Ranking nanobody variants against a Methanosarcina PKD domain

The surface covered by this nanobody centered on a loop that carried an exposed leucine and a proline, then ran into a strand bearing glutamate, lysine and tryptophan. Polar and charged side chains bordered it. The surface belonged to our target, a PKD domain-containing protein from Methanosarcina.

The target sequence, possibly a single domain of that protein, was: MSQYLKNEIAKPVAAFSAYFTSGKAPLTVVFTDKSAGLPEKWKWSFGDGITSREQNPKHQYSQEGNYKITLTVTNVAGSSTVTKTNYIKVTTNTKPSIYSESKINP

The starting nanobody was: EVQLVESGGGLVQPGGSLRLSCAASGFTVSDYYMHWVRQAPGKGLEWIGRIDPGGDTTYAPSLKSLVTISRDNSKNTLYLQMNSLRAEDTATYYCVRQGDPEDPRARYHWGQGTTVTVSS

Folding the sequences together gives this model.
Amino acid sequence: MSQYLKNEIAKPVAAFSAYFTSGKAPLTVVFTDKSAGLPEKWKWSFGDGITSREQNPKHQYSQEGNYKITLTVTNVAGSSTVTKTNYIKVTTNTKPSIYSESKINP
Amino acid sequence: EVQLVESGGGLVQPGGSLRLSCAASGFTVSDYYMHWVRQAPGKGLEWIGRIDPGGDTTYAPSLKSLVTISRDNSKNTLYLQMNSLRAEDTATYYCVRQGDPEDPRARYHWGQGTTVTVSS
Repeated sequence: MSQYLKNEIAKPVAAFSAYFTSGKAPLTVVFTDKSAGLPEKWKWSFGDGITSREQNPKHQYSQEGNYKITLTVTNVAGSSTVTKTNYIKVTTNTKPSIYSESKINP
Repeated sequence: EVQLVESGGGLVQPGGSLRLSCAASGFTVSDYYMHWVRQAPGKGLEWIGRIDPGGDTTYAPSLKSLVTISRDNSKNTLYLQMNSLRAEDTATYYCVRQGDPEDPRARYHWGQGTTVTVSS
């Protein structure tokens, strides 16, 4: 077996990218782990209270909002976290109001 | 038994190129994330990059333009092409198999390493 001692391996450096980072609900976002190093565990927070332990998750947003995304990656030497604020923007269709045509469209 | 055997190391002049090989047995290379990692004398481990089962690659930003990871699935072999070699690329180079991230007992498996010396 070639498992190395904790002091010989560097902790990973968290990084990610995503596809479909803005759009109308429901919006499915495809996240890709871009972390450097040798992660053993992944923990994603999608900003809507949902998490995932998959390395490359897909997540669907059903509510409008701006979502913060956090990825934590961990190996025997420690953990690394990256956060991207206001990274996913989800909108909904806006219908004209009968009594207000000047209402700001969200 | 999972085995990873690196080869292709040796002495190379600065500016040169070298291709390292990693022969795998006991598993199918294209089923796993496969990595290259190196350790320069007296230094910690440095991650170089990886190739996923679908063939997509990811590299350390500082090495991205200098290295290429590939595989030959018919030979169950992983490769590291290194170009424009410099003295700081002197290191032992390891082939590494990532464990299944869906398995809570997932473990990395390491080869024995092959040594590259970049010197005039």

Every structure here, and every gain, loss or tie, is a computational prediction, not a measured result. Residues are numbered sequentially along each chain, without an antibody numbering scheme. All edits were made in the nanobody, and each variant was compared with the best design up to that point, which I will call the parent.

1. We begin with Y108→L, in CDR3, which ranked lower than the parent. The tyrosine had rested against target L38, P39 and E40 and formed a hydrogen bond to the backbone of P39. Leucine is hydrophobic too, but it has neither the broad ring nor the hydroxyl. Those losses may explain the drop, although the variant could not be placed reliably on the target.

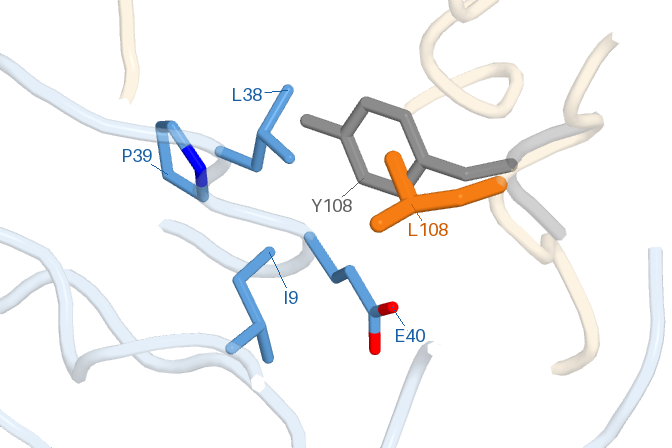
Y108→L is shown with target I9, L38, P39 and E40, with the old side chain in gray, the new one in orange and target residues in blue. Each close-up shows one of several predicted models, with close polar atoms joined by dashes; the discussion ignores those that don't recur across predictions.

2. At the same position, Y108→M was disfavored by the calculation. Methionine is flexible and can mold itself to a nonpolar patch, yet it cannot reproduce the tyrosine's flat face or its hydrogen bond to target P39. Again no dependable binding geometry emerged, suggesting that hydrophobicity alone was insufficient here.

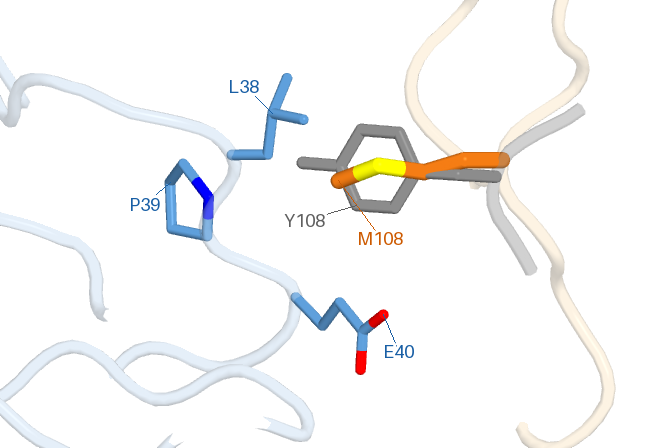
Y108→M is shown beside target L38, P39 and E40.

3. One residue earlier in CDR3, R107→M was predicted to be deleterious. The arginine had made no persistent contact with the target, and the placement of the methionine variant was uncertain, so the contacts do not explain this result.

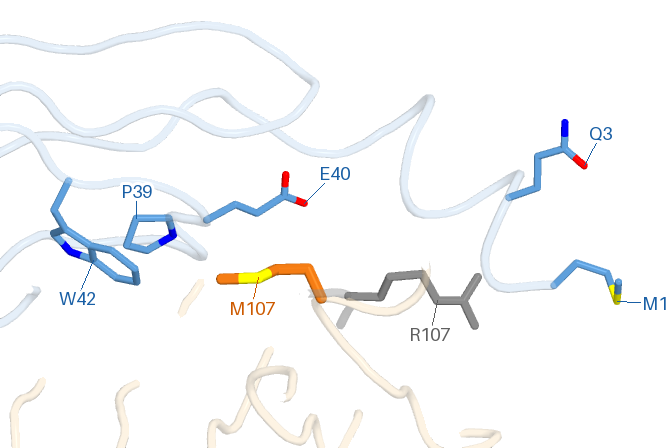
R107→M appears with target M1, Q3, P39, E40 and W42.

4. With R107→Y, predicted affinity decreased sharply. There was no lasting arginine contact to lose, and no trustworthy model of where the tyrosine went. Since both a flexible and an aromatic replacement fared worse, the arginine may have helped indirectly, through its charge or its effect on the shape of the loop.

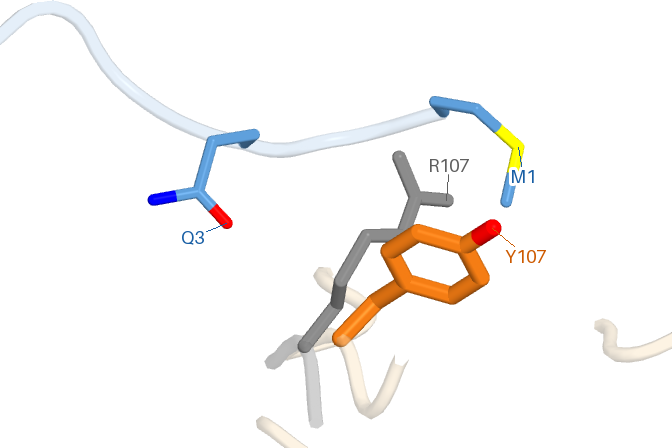
R107→Y is superposed on the parent complex, near target M1 and Q3.

5. Near the start of CDR3, Q98→R was predicted to destabilize the complex. The glutamine had formed a hydrogen bond with target Q55. Arginine can donate hydrogen bonds as well, but it is longer and charged, and perhaps suited that space poorly. The modelled complex was too uncertain to tell us more.

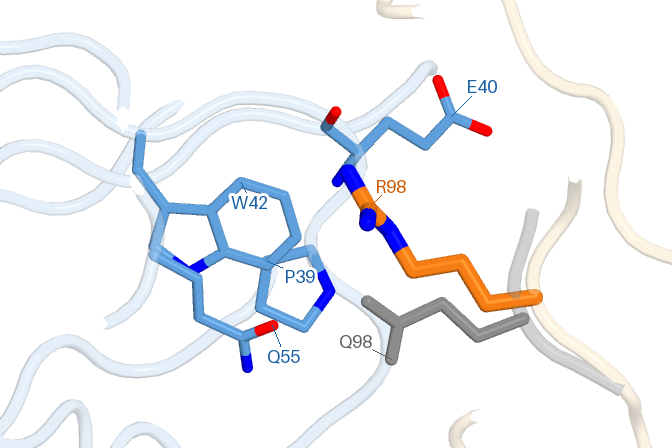
Q98→R is overlaid on the parent complex, with target P39, E40, W42 and Q55.

6. In the middle of CDR3, P104→G was strongly favored by the calculation, and this variant became the parent. The proline had had no regular partner on the target, and the glycine only grazed target E40 and K41. The larger changes were next door. Binder R105 gained a salt bridge to target E40, while also approaching the like charge of target K41, and binder A106 gained a main-chain hydrogen bond to the backbone of E40. Proline restricts the backbone and glycine frees it, so the edit probably let the loop settle against the target strand.

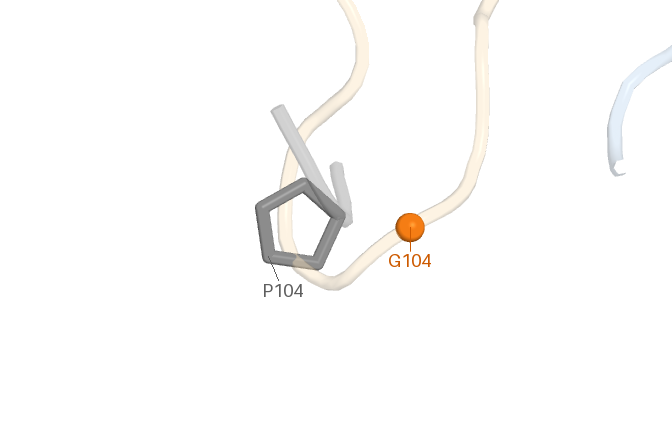
P104→G is shown with the two binders superposed and no target residue near enough to draw.

7. A106→G, two residues along, ranked lower. Glycine kept the backbone hydrogen bond to target E40, but the alanine's packing against target E40 and W42 disappeared. Binder R105 also lost its salt bridge and moved away from target K41, and framework W110 lost a contact with target S2. Even a methyl group, it seems, helped to seat this part of the loop.

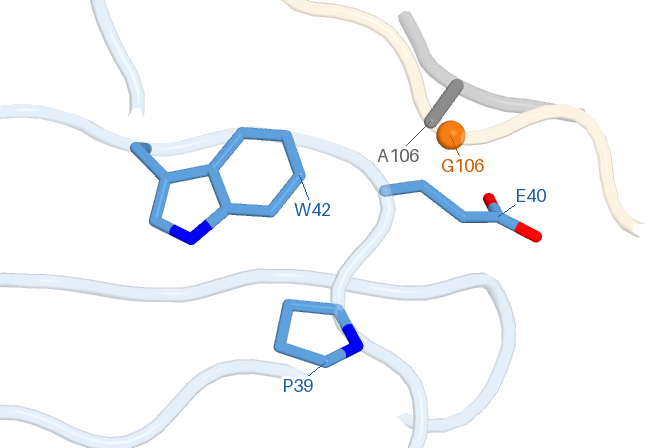
A106→G is shown next to target P39, E40 and W42.

8. Y108→E was predicted to be highly deleterious. In this parent, the tyrosine lay against target L38 and P39 and bonded to the P39 backbone. Glutamate would bring a negative charge to a nonpolar patch beside target E40, and would offer no donor to a backbone carbonyl. That is a chemical inference, because the calculation found no convincing arrangement for the variant.

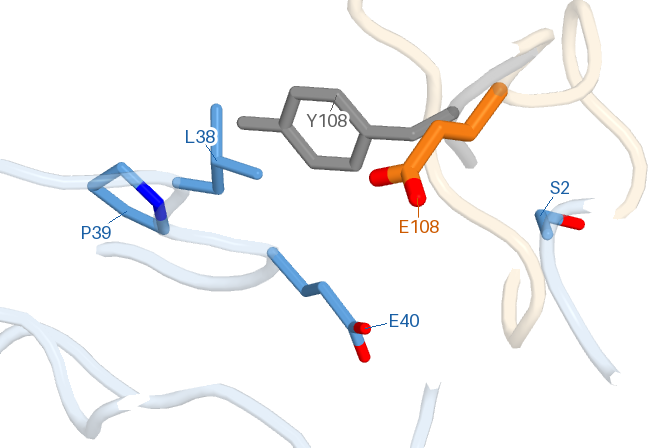
Y108→E is superposed on the parent complex, with target S2, L38, P39 and E40.

9. The variant carrying Q98→Y ranked far lower than the parent. Glutamine had both touched target W42 and hydrogen-bonded to target Q55, whereas tyrosine kept only the W42 contact. The missing bond may have contributed. Taken with the arginine result, this also suggested that larger side chains fitted poorly at position 98.

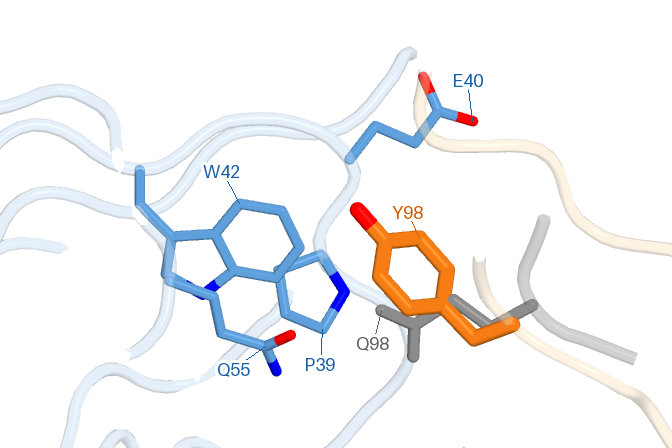
Q98→Y appears among target P39, E40, W42 and Q55.

10. With A106→R, predicted affinity increased, and the edit was carried forward. Arginine preserved the backbone bond to target E40 and the packing on target W42, though not the alanine's packing on E40. It also reached target Q55, forming a hydrogen bond as binder Q98 lost its own. The likely advantage was that one residue now tied three target positions together, with a long side chain suited to lying against tryptophan and a polar tip suited to glutamine.

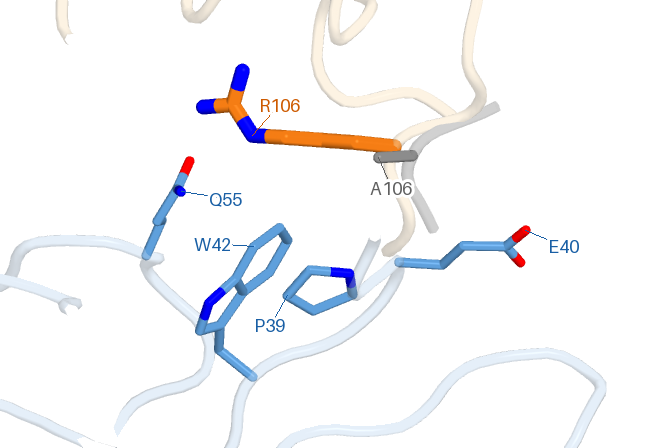
A106→R is shown with target P39, E40, W42 and Q55.

11. Over in CDR2, T58→I was predicted to stabilize the complex, and it joined the parent. Threonine had only brushed target K34, whereas isoleucine packed against it. Remember that lysine has a hydrocarbon stem, which a nonpolar neighbor can cover. There were apparent costs: binder D52 lost its salt bridge to K34, and binder R50 lost its packing on K34 and its bond to the target S35 backbone, ending up near the lysine's positive charge. The new packing presumably outweighed them.

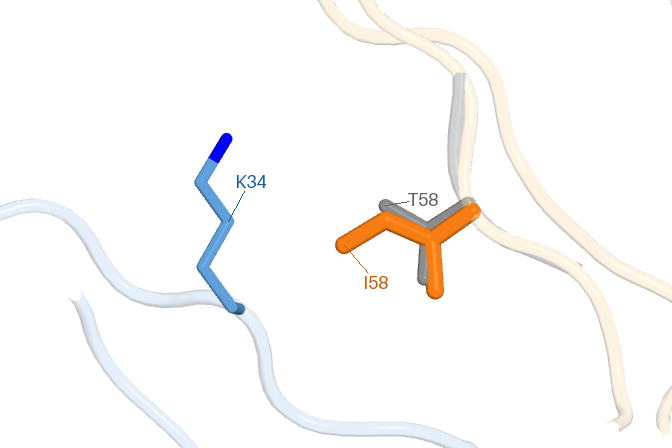
T58→I is shown beside target K34.

12. Back in CDR3, R106→Q was disfavored by the calculation. Glutamine retained the backbone bond to target E40, lay against E40 and W42, and added a backbone hydrogen bond with target Q3, but it did not bond to target Q55. Binder Q98 resumed that role, and binder R50 traded its closeness to target K34 for a salt bridge with target D33. Meanwhile, binder Y108 lost its packing on E40, and binder R105 approached the charge of target K41. Amid these mixed changes, arginine's longer reach was a plausible reason for the preference.

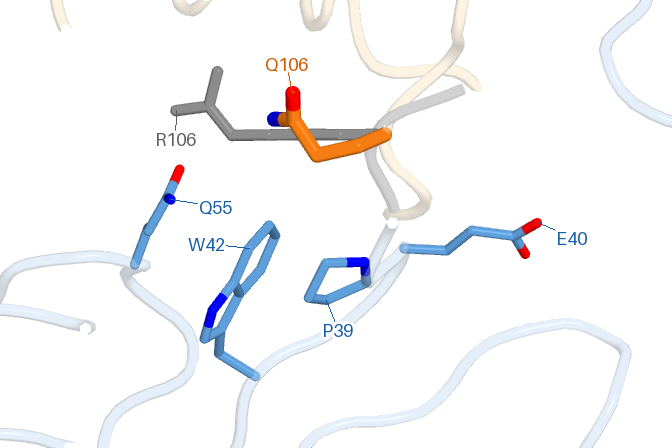
R106→Q appears with target P39, E40, W42 and Q55.

13. In CDR1, Y33→F was predicted to be neutral, and the parent kept its tyrosine. The ring still rested on target Q55, but removing the hydroxyl removed a hydrogen bond to target N56. Elsewhere, binder R50 left target K34 and paired with target D33, while binder D56 lost its salt bridge to K34. Either the hydroxyl contributed little or these changes offset its loss.

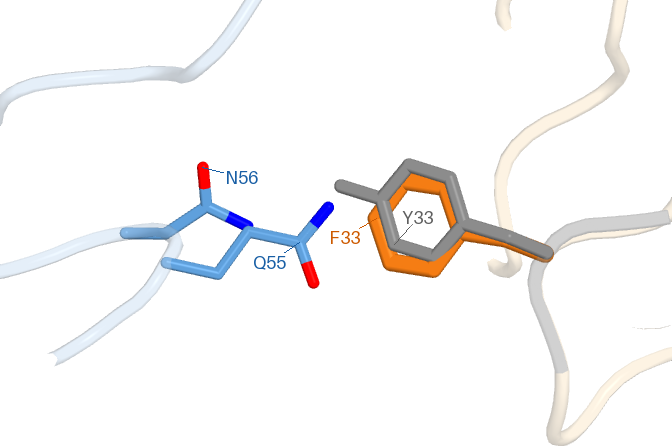
Y33→F is shown against target Q55 and N56.

14. The CDR3 edit D103→G left the ranking essentially unchanged and was not retained. Neither aspartate nor glycine engaged the target consistently. Compare this with position 104: glycine was evidently no general benefit to the loop, and its effect depended on where it sat and what it replaced.

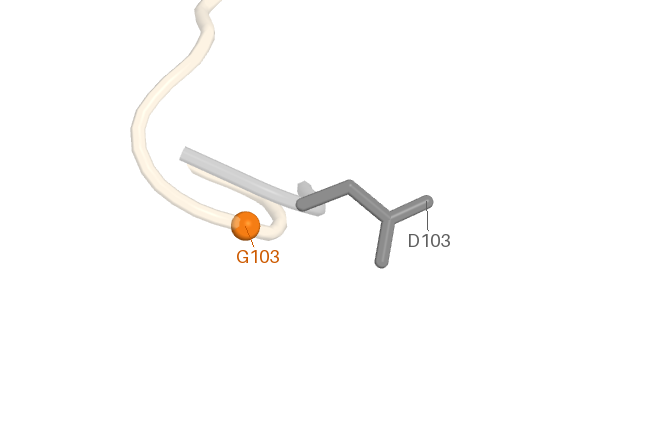
D103→G is shown with no target residue close enough to include.

15. For Y108→I, predicted affinity decreased. Isoleucine touched only target L38, giving up the tyrosine's contacts with target P39 and E40 and its hydrogen bond. The nanobody shifted, so that its R105 lost hold of target E40 and K41 and its R106 lost the backbone bond to E40. New contacts, from binder L45 to target L5 and from binder Q98 to target W42 and Q55, did not make up the difference. The tyrosine probably helped to align the neighboring CDR3 residues.

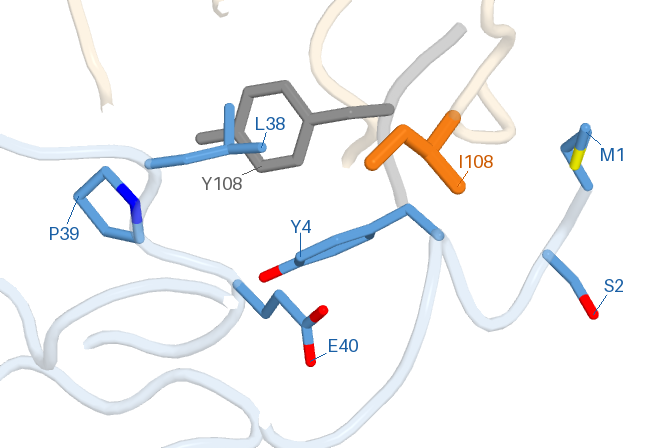
Y108→I appears with target M1, S2, Y4, L38, P39 and E40.

16. R105→G, also in CDR3, ranked below the parent. Arginine had formed a salt bridge with target E40 and leaned on target K41, and glycine maintained no lasting contact. The binding geometry moved, and binder R106 lost its interactions with target E40, W42 and Q55, although binder Q98 regained its bond to Q55. The two arginines therefore appeared to work together, with the first helping to position the second.

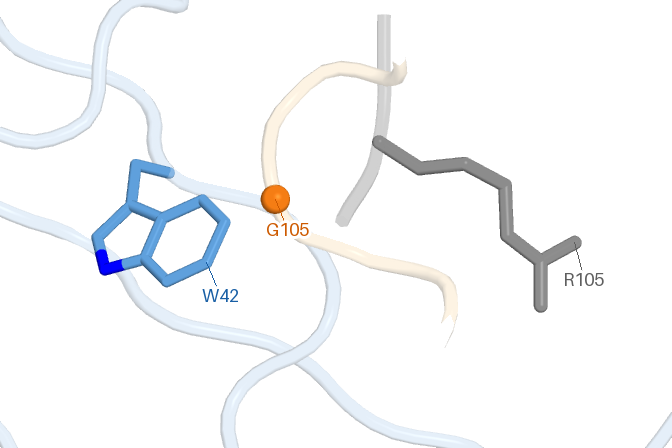
R105→G is shown with the two binders superposed, near target W42.

The highest-ranked design in the series carried T58→I/P104→G/A106→R. It ranked far higher than the starting nanobody, and its interface was predicted with confidence.

Its sequence was: EVQLVESGGGLVQPGGSLRLSCAASGFTVSDYYMHWVRQAPGKGLEWIGRIDPGGDTIYAPSLKSLVTISRDNSKNTLYLQMNSLRAEDTATYYCVRQGDPEDGRRRYHWGQGTTVTVSS

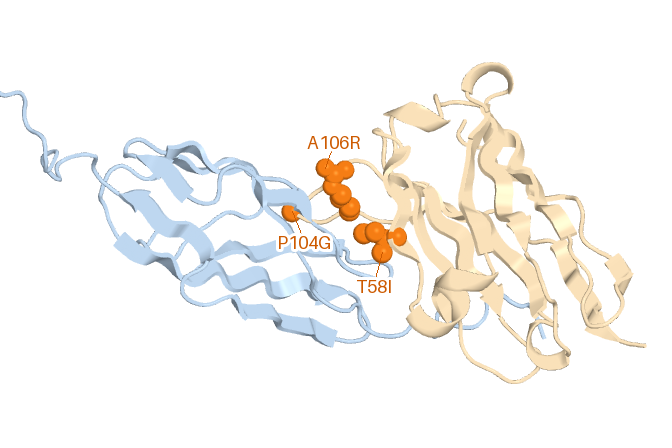
The whole final complex is shown with the target in pale blue, the binder in pale orange and the side chains that differ from the start as orange spheres.

So what did this target want from a binder? The predictions favored covering the target's L38 and P39 with a tyrosine at binder position 108, its ring supplying packing and its hydroxyl a likely partner for the backbone. Binder H35, W47 and W110 also surrounded L38, and binder L45 met target E8 and I9, although these positions were never varied.

Along the target strand from E40 to W42, the calculations favored glycine at binder position 104, followed by arginines at 105 and 106. The first arginine paired with target E40, and the second linked the E40 backbone, W42 and Q55. They also favored nonpolar isoleucine at binder position 58 against target K34, while either tyrosine or phenylalanine served at binder position 33.

The edits to avoid, by these predictions, were aliphatic or acidic replacements for binder Y108, bulkier residues in place of Q98, proline at 104, and shorter side chains at 105 or 106. The calculations also favored keeping binder R107, even though it had shown no lasting contact with the target.